# Designing a minibinder for CcmA

The target is the bacterial heme ABC exporter ATP-binding protein CcmA.

Target sequence: MLEVKGISKHYKNKQILNGISFAAGPGQCVGIAGGNGCGKTTLLSILAGVNRPDRGSICFDGMEAVGNRKVFERNAAYVPQENPLIPELTARDNYRLWFKGDKAELERDLEEGVGKFLGLTEFLGTPAGKLSGGQKKRLSIASALSNQASLLIMDEPGAALDLEAKEEILTYIRNYLKNGGTVILTSHETQELSICTKLFVMKKGLLMPVTEKLSAAELVLLF

Starting binder: DEERIAEIVLKYFERKGVKVSKEEKEELKKLSLKELVKIFKKYWRSDQGGKVLNKIIKKFLKKKQ

A model of the two together, with the target as the first chain:
């Protein structure tokens, strides 16, 4: 159970986040939409423990994570928009860099774990630089989930992907949610936002709940 | 093998614009793959600027001494 209370952040003279509060639990997907530069990536980086807020609290099952790096590392998997891959290494070698188990544990994961369900076995021998955008994204998600976190945070996971690749990512997200995972994602695409159980628009550093099903054009009007 | 992978990780750091002294570069080449991976992971848990990677590398090498 993620509880976010009063998260604020500024850079220089500009307040980027203005006291953001929300909660998310097992099986819930929080979608955050908003215009470019409105603070979505800043919020996600703070929720992942990559960036520090000026004020507020982030609790995982009642345990404060702000100022406690290990709480973030146990509970959150973060997939930034740019994939954390070394192009010259194979998909297997890239995954191994992130994977915390030994070689036998890695092989089991590729047979029955996150690596299996994200389809990494289809391209293990391929250098990451030769992977499709969808393959790179699946590899990045699997790498982030190597800590077995219950919260998956993704910054525009379908950006620059074709329709088929987007649907593959969404299928995995639905299964992750069905298995009790919690998801926070940013998007401006109704296809991705349609899987969310809670939808917010970020404006002026605040999250405004969206309770109606909106087209992409209608959603952009709220930015 | 680990040696080949370590060399590739070092070349990746160079591509990211790492600017360290010749002495620091030689110390960087002596690191194990496990140590290089720690630097790589810390870079991706940051704001990922080229100057950030230099800072992470310099801090890591100082702590080893």
């Amino acid at each position: 159970m993620l509880e976010v209370k009063g998260i604020s952040k500024h850079y220089k003279n500009k307040q980027i986040l203005n006291g953001i509060s929300f909660a998310a639990g097992p099986g819930q997907c929080v979608g955050i939409a908003g215009g470019n530069g409105c603070g979505k990536t800043t919020l996600l980086s703070i929720l992942a423990g990559v960036n520090r807020p000026d004020r507020g609290s982030i609790c995982f099952d009642g345990m404060e994570a702000v100022g406690n790096r290990k709480v973030f590392e146990r509970n959150a998997a973060y997939v930034p928009q740019e994939n954390p891959l070394i192009p010259e290494l194979t998909a297997r070698d890239n995954y191994r860099l992130w994977f915390k188990g030994d070689k036998a544990e890695l092989e089991r994961d590729l047979e029955e774990g996150v690596g299996k369900f994200l389809g990494l076995t289809e391209f293990l021998g391929t250098p990451a630089g030769k992977l499709s955008g969808g393959q790179k994204k699946r590899l990045s998600i699997a790498s982030a989930l190597s800590n077995q976190a219950s919260l998956l945070i993704m910054d525009e996971p379908g950006a620059a992907l074709d329709l088929e690749a987007k649907e593959e990512i969404l299928t995995y997200i639905r299964n992750y949610l069905k298995n009790g995972g919690t998801v926070i994602l940013t998007s401006h695409e109704t296809q991705e936002l349609s899987i969310c159980t809670k939808l917010f628009v970020m404006k002026k550093g605040l999250l405004m709940p969206v309770t109606e099903k909106l087209s992409a054009a209608e959603l952009v009007l709220l930015f | 093998d680990e040696e080949r992978i370590a060399e590739i990780v070092l070349k990746y750091f160079e591509r990211k614009g790492v600017k360290v002294s010749k002495e620091e570069k030689e110390e960087l080449k002596k690191l194990s793959l496990k140590e290089l991976v720690k630097i790589f992971k810390k870079y991706w848990r940051s704001d990922q600027g080229g100057k950030v990677l230099n800072k992470i590398i310099k801090k890591f090498l100082k702590k080893k001494q």

All structures and effects on binding described here come from computer prediction, not from experiments.

## Binder helix 3 and the surface around target W98

Q: What does K16L+K41E do to the starting binder?

A: The modelled interaction gets weaker. Binder position 16 makes no lasting contact either way. E41 still rests on target W98 and forms a salt bridge with target K100, but gives up lysine's hydrogen bond to the target's L97 backbone. Glutamate cannot donate that bond, which may explain the loss.

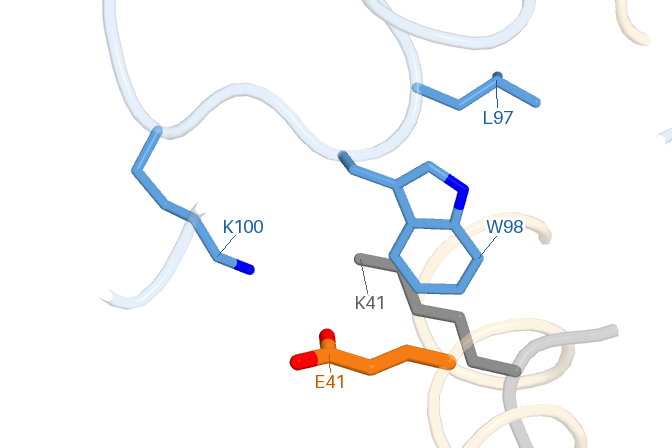
K41E beside target L97, W98 and K100, with the old side chain gray, the new one orange and target residues blue. Throughout, dashed lines are the polar contacts of just the one model drawn; the text counts only contacts that most of the models share.

Q: How does R15K+V37E+W44N fare?

A: Predicted binding is much weaker, with no reliable placement on the target. The original R15 pairs with target E88, V37 lies against L97, and W44 covers E82, P84 and W98. Making the last two polar plausibly removes important packing.

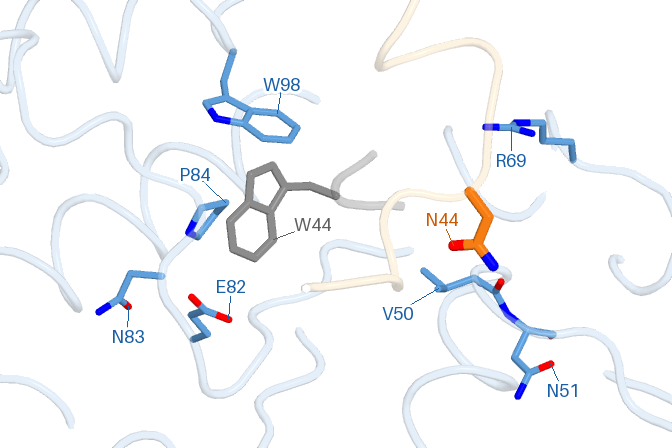
W44N, overlaid on the earlier pose, near target E82, P84 and W98.

Q: What about K41R+K42D+D47E?

A: This variant is expected to be a stronger binder and becomes the baseline. R41 keeps lysine's contacts with target L97 and W98. Positions 42 and 47, previously unengaged, join in: D42 pairs with target R69, and the longer E47 hydrogen-bonds to target Y11 and N51. Binder K16 also gains a salt bridge to target E82. No single change can be given the credit.

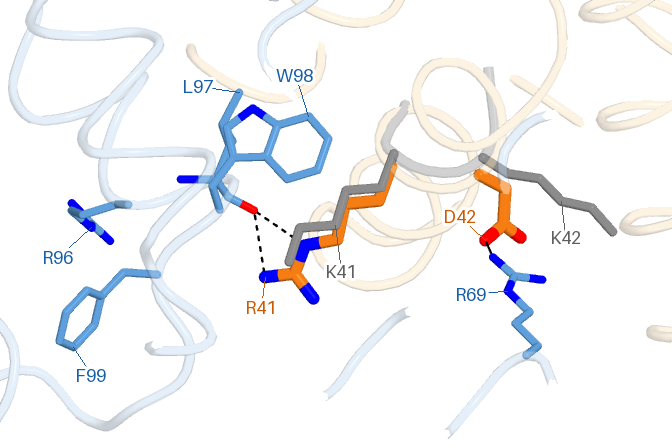
K41R and K42D with target R69, L97 and W98.

Q: What follows from F40Y+R41L?

A: The pair is predicted to be strongly deleterious. Y40 keeps phenylalanine's packing on target I86, L97 and W98 and adds a hydrogen bond to the P84 backbone. L41 still touches W98 but cannot bond to the L97 backbone, the likelier source of the damage.

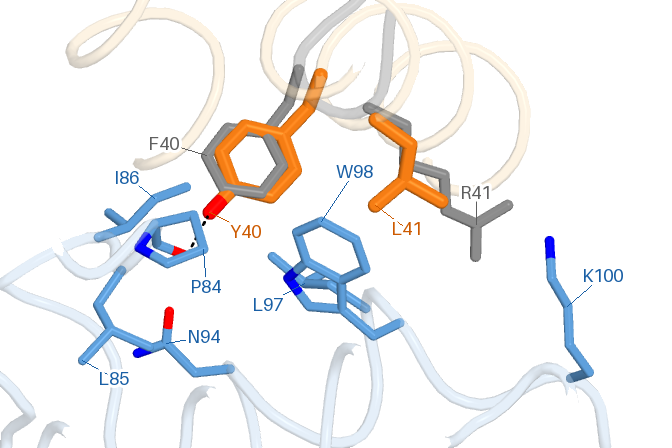
F40Y and R41L among target P84, I86, L97 and W98.

Q: And W44Y+R45H+S46M?

A: The modelled interaction gets much weaker. Binder W44 spans target P80, E82, N83, P84 and W98, whereas the smaller tyrosine holds only P84 and W98. H45 removes a positive charge near target R69 and K100 but makes little contact, and M46 only grazes target V50, as serine does. Reduced aromatic coverage probably matters.

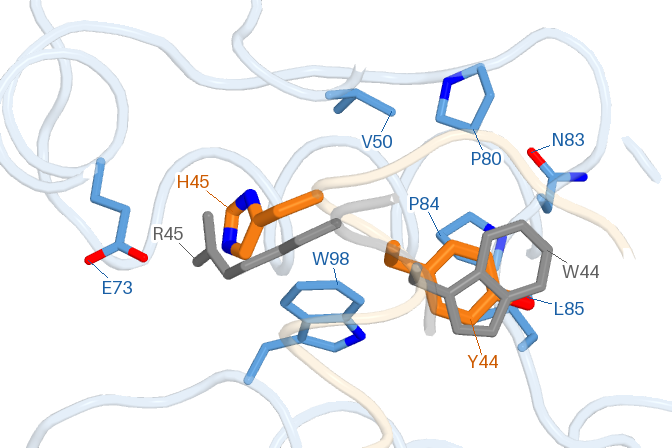
W44Y and R45H near target V50, P80, P84 and W98.

## Binder helices 1 and 3 together

Q: How does R15Y+R41E+E47I compare with the baseline?

A: Predicted binding is far weaker, and no dependable pose emerges. The changes remove the side chains that pair with target E88, bond to the L97 backbone and reach Y11 and N51. Any of these losses could contribute.

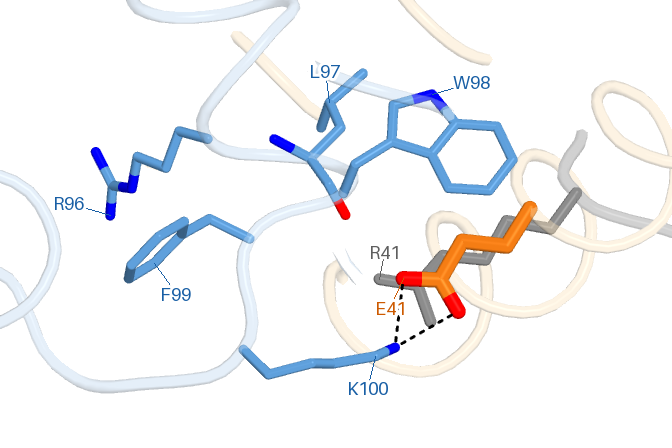
R41E beside target L97, W98 and K100.

Q: What happens with I8H+R15V+R41D?

A: The combination is predicted to be very harmful, leaving the binding position uncertain. Binder I8, which packs against target E88 and L89, turns polar. Valine cannot replace R15's salt bridge to E88, nor aspartate R41's hydrogen bond to the L97 backbone.

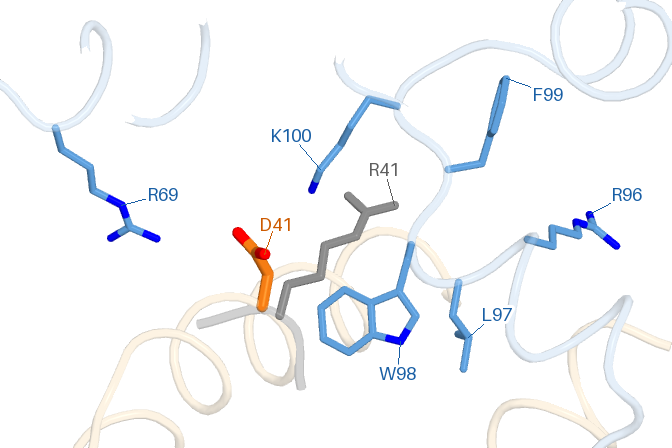
R41D near target L97, W98 and K100.

Q: What is the effect of I5F+R41M?

A: This variant is expected to be a much weaker binder, with no trustworthy pose. Phenylalanine may crowd the spot where I5 meets target L89 and D93. Methionine is long and flexible like arginine, but has no side-chain donor for the target's L97 backbone.

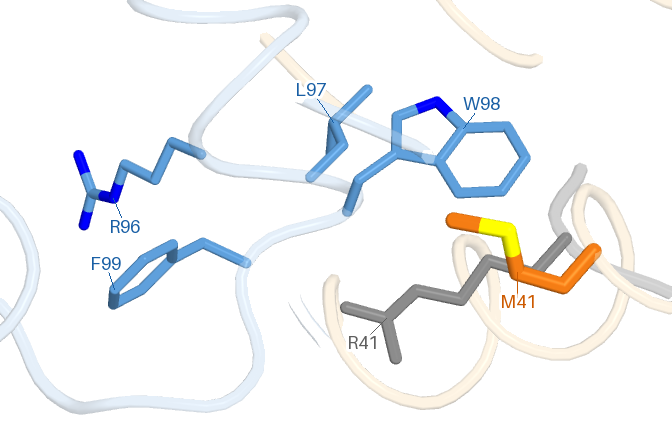
R41M with target R96, L97 and W98.

## Binder helix 3 and the loop after it

Q: Where does F40D+S46N lead?

A: Predicted binding is far weaker, and the complex cannot be placed with confidence. Binder S46 only brushes target V50, so suspicion falls on F40D. It puts a charge against the nonpolar target residues I86, L97 and W98, where shedding water would be costly.

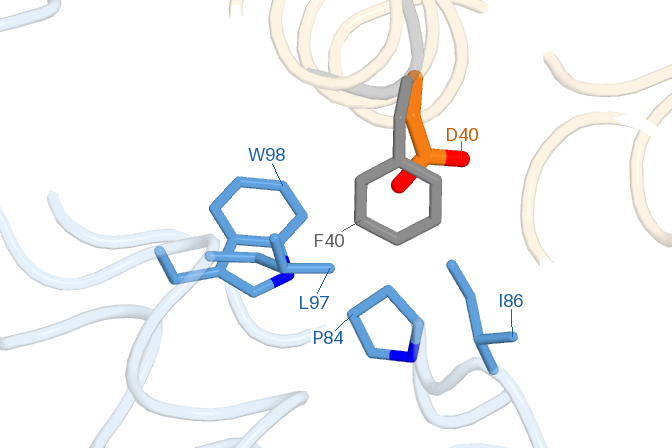
F40D facing target I86, L97 and W98.

Q: How does R45V+S46V+E47I turn out?

A: The modelled interaction weakens sharply. Both valines make only glancing contact, and I47 trades hydrogen bonds to target Y11 and N51 for packing on V50, Y78 and P80. Binder W44 loses target P80 and E82, and binder K16 loses its salt bridge. Nonpolar contact here seems a poor substitute.

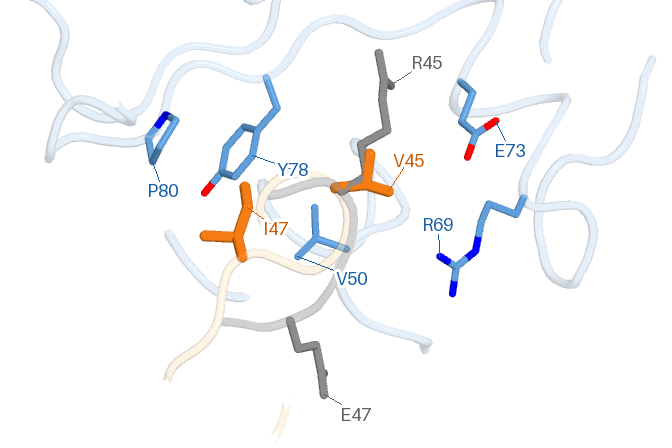
E47I and R45V near target V50, R69, Y78 and P80, with the old binder overlaid on the new pose.

## Binder helix 1 and the target stretch from E82 to D93

Q: What does I8A+F40L do?

A: It is predicted to be neutral, and the baseline stays. A8 still meets target E88 and L89, while L40 only skims I86 and L97. Binder W44 picks up I86 but loses P80 and E82, and binder R41 gains a bond to the target's W98 backbone. Such rearrangement may offset the smaller side chains.

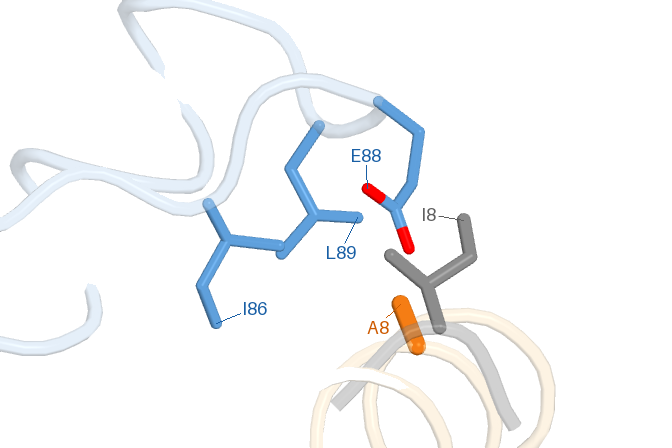
I8A beside target I86, E88 and L89.

Q: What about R4K+Y12F+R41K?

A: Predicted binding is weaker. K4 loses arginine's salt bridge to target D93, the clearest difference. F12 still packs on target I86, and K41 retains the contacts with L97 and W98, so the contacts show no cost for those two changes.

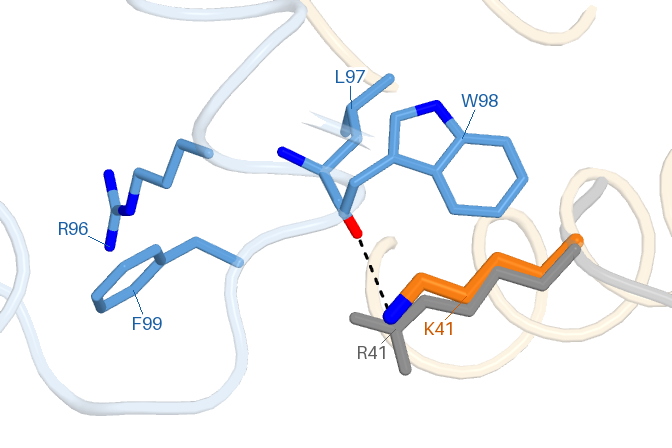
R41K near target R96, L97 and W98.

Q: How does R4E+R15D+K16R fare?

A: This set is predicted to be deleterious. E4 abandons target D93, and D15 turns a salt bridge with target E88 into like-charge repulsion. R16 keeps the pairing with target E82, and binder E2 gains one with R96. The acidic target residues appear to prefer positive partners.

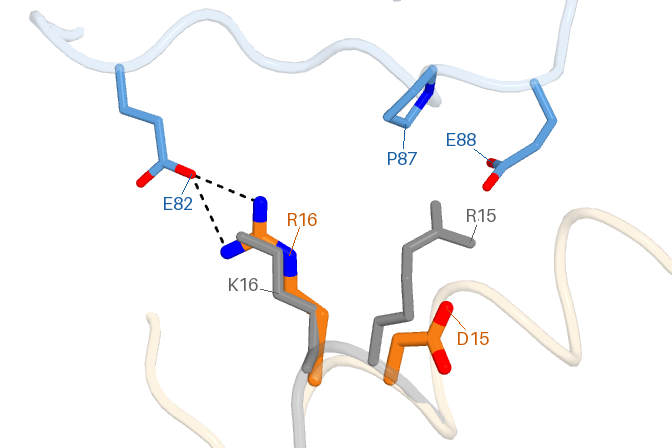
R15D and K16R with target E82, P87 and E88.

## Binder position 40 and the edges of the interface

Q: What is the result of F40Y+G50P?

A: The modelled interaction gets stronger, and this variant becomes the baseline. Y40 preserves the packing on target I86, L97 and W98 while its hydroxyl bonds to the P84 backbone. Binder position 50 has no steady contact before or after, though proline could stiffen the chain, so the credit is uncertain. The result suggests that R41L drove the loss in F40Y+R41L.

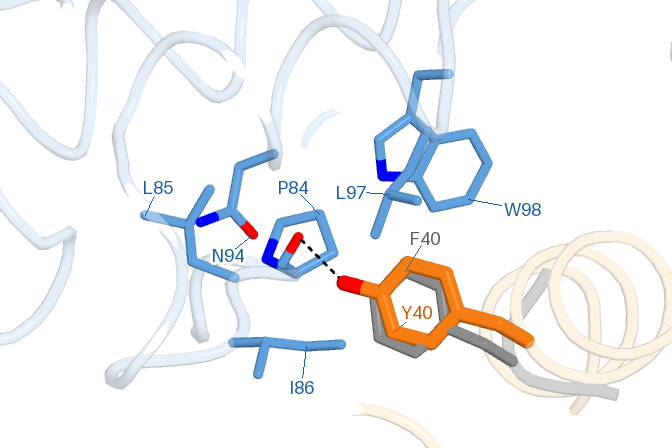
F40Y among target P84, I86, L97 and W98.

Q: How does V37L+Y40D compare?

A: It is expected to be a far weaker binder, without a credible pose. Leucine adds bulk where V37 meets target L97. Aspartate strips away the ring and hydroxyl of binder Y40, again setting a charge against the target's nonpolar patch.

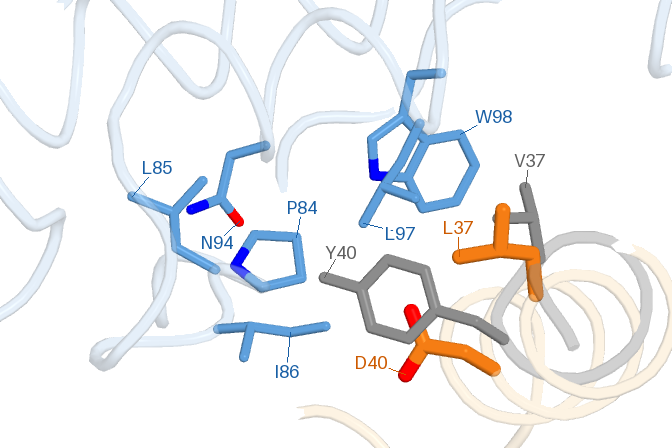
Y40D and V37L near target P84, I86, L97 and W98.

Q: What comes of I8R+S46N+E47S?

A: These changes are predicted to be very harmful. R8 lies against target E88 and L89 without forming a salt bridge, and N46 makes only faint contact. S47 loses the hydrogen bond to target Y11 and the packing on N51, probably because it is too short.

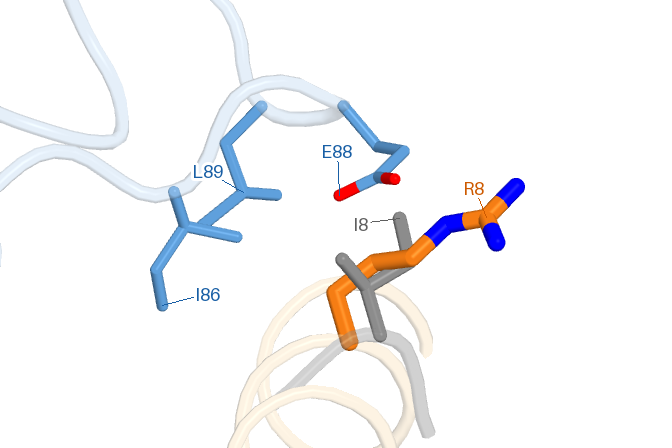
I8R beside target I86, E88 and L89.

Q: And D1L+D42K+R45H?

A: Predicted binding is much weaker. L1 loses a salt bridge to target R96, K42 brings a positive charge close to target R69, and H45 packs on target W98 instead of E73. Binder E47 also lets go of target Y11 and N51. Poorer charge matching may be responsible.

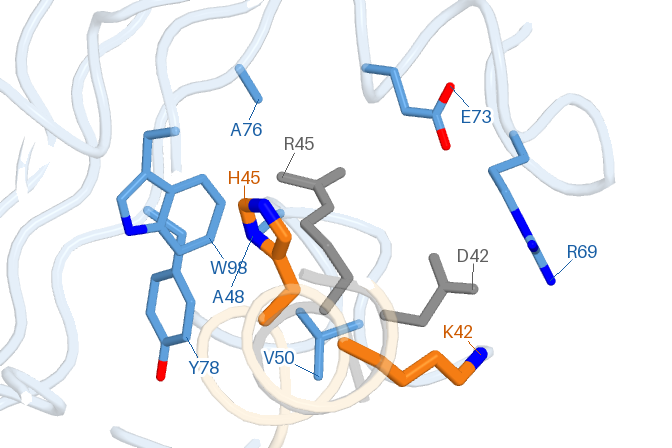
R45H and D42K near target R69, E73 and W98.

## What CcmA wants from a binder

The best design carries F40Y+R41 in helix 3 within the full set of changes F40Y+K41R+K42D+D47E+G50P. Its predicted binding is far stronger than the starting binder's, and its interface is modelled with confidence.

Best design: DEERIAEIVLKYFERKGVKVSKEEKEELKKLSLKELVKIYRDYWRSEQGPKVLNKIIKKFLKKKQ

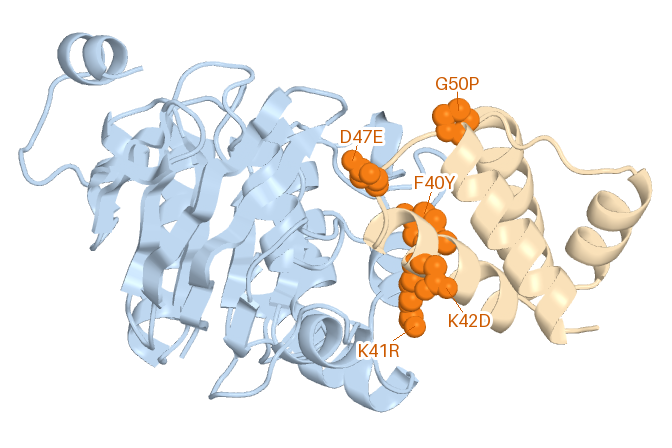
The final complex, with the target pale blue, the binder pale orange and side chains that differ from the start as orange spheres.

The predictions favor nonpolar packing on target P84, I86, L97 and W98, supplied by binder V37, Y40 and W44. Leucine at binder position 40 is tolerated alongside I8A. Position 41 suits a long, positive hydrogen-bond donor for the target's L97 backbone, with arginine in the best design.

Along helix 1, binder I5, I8 and Y12 cover target L89 and I86, and position 8 can be as small as alanine. Around this core, the predictions favor complementary charges: binder R15 and K16 for target E88 and E82, and acidic residues at binder positions 1 and 42 near target R96 and R69. Glutamate at position 47 reaches target Y11 and N51.

Although most changes are tested only in combination, the predictions argue against aspartate at binder position 40, acidic or nonpolar residues at 41, smaller side chains at 44, isoleucine or serine at 47, and an acid facing target E88.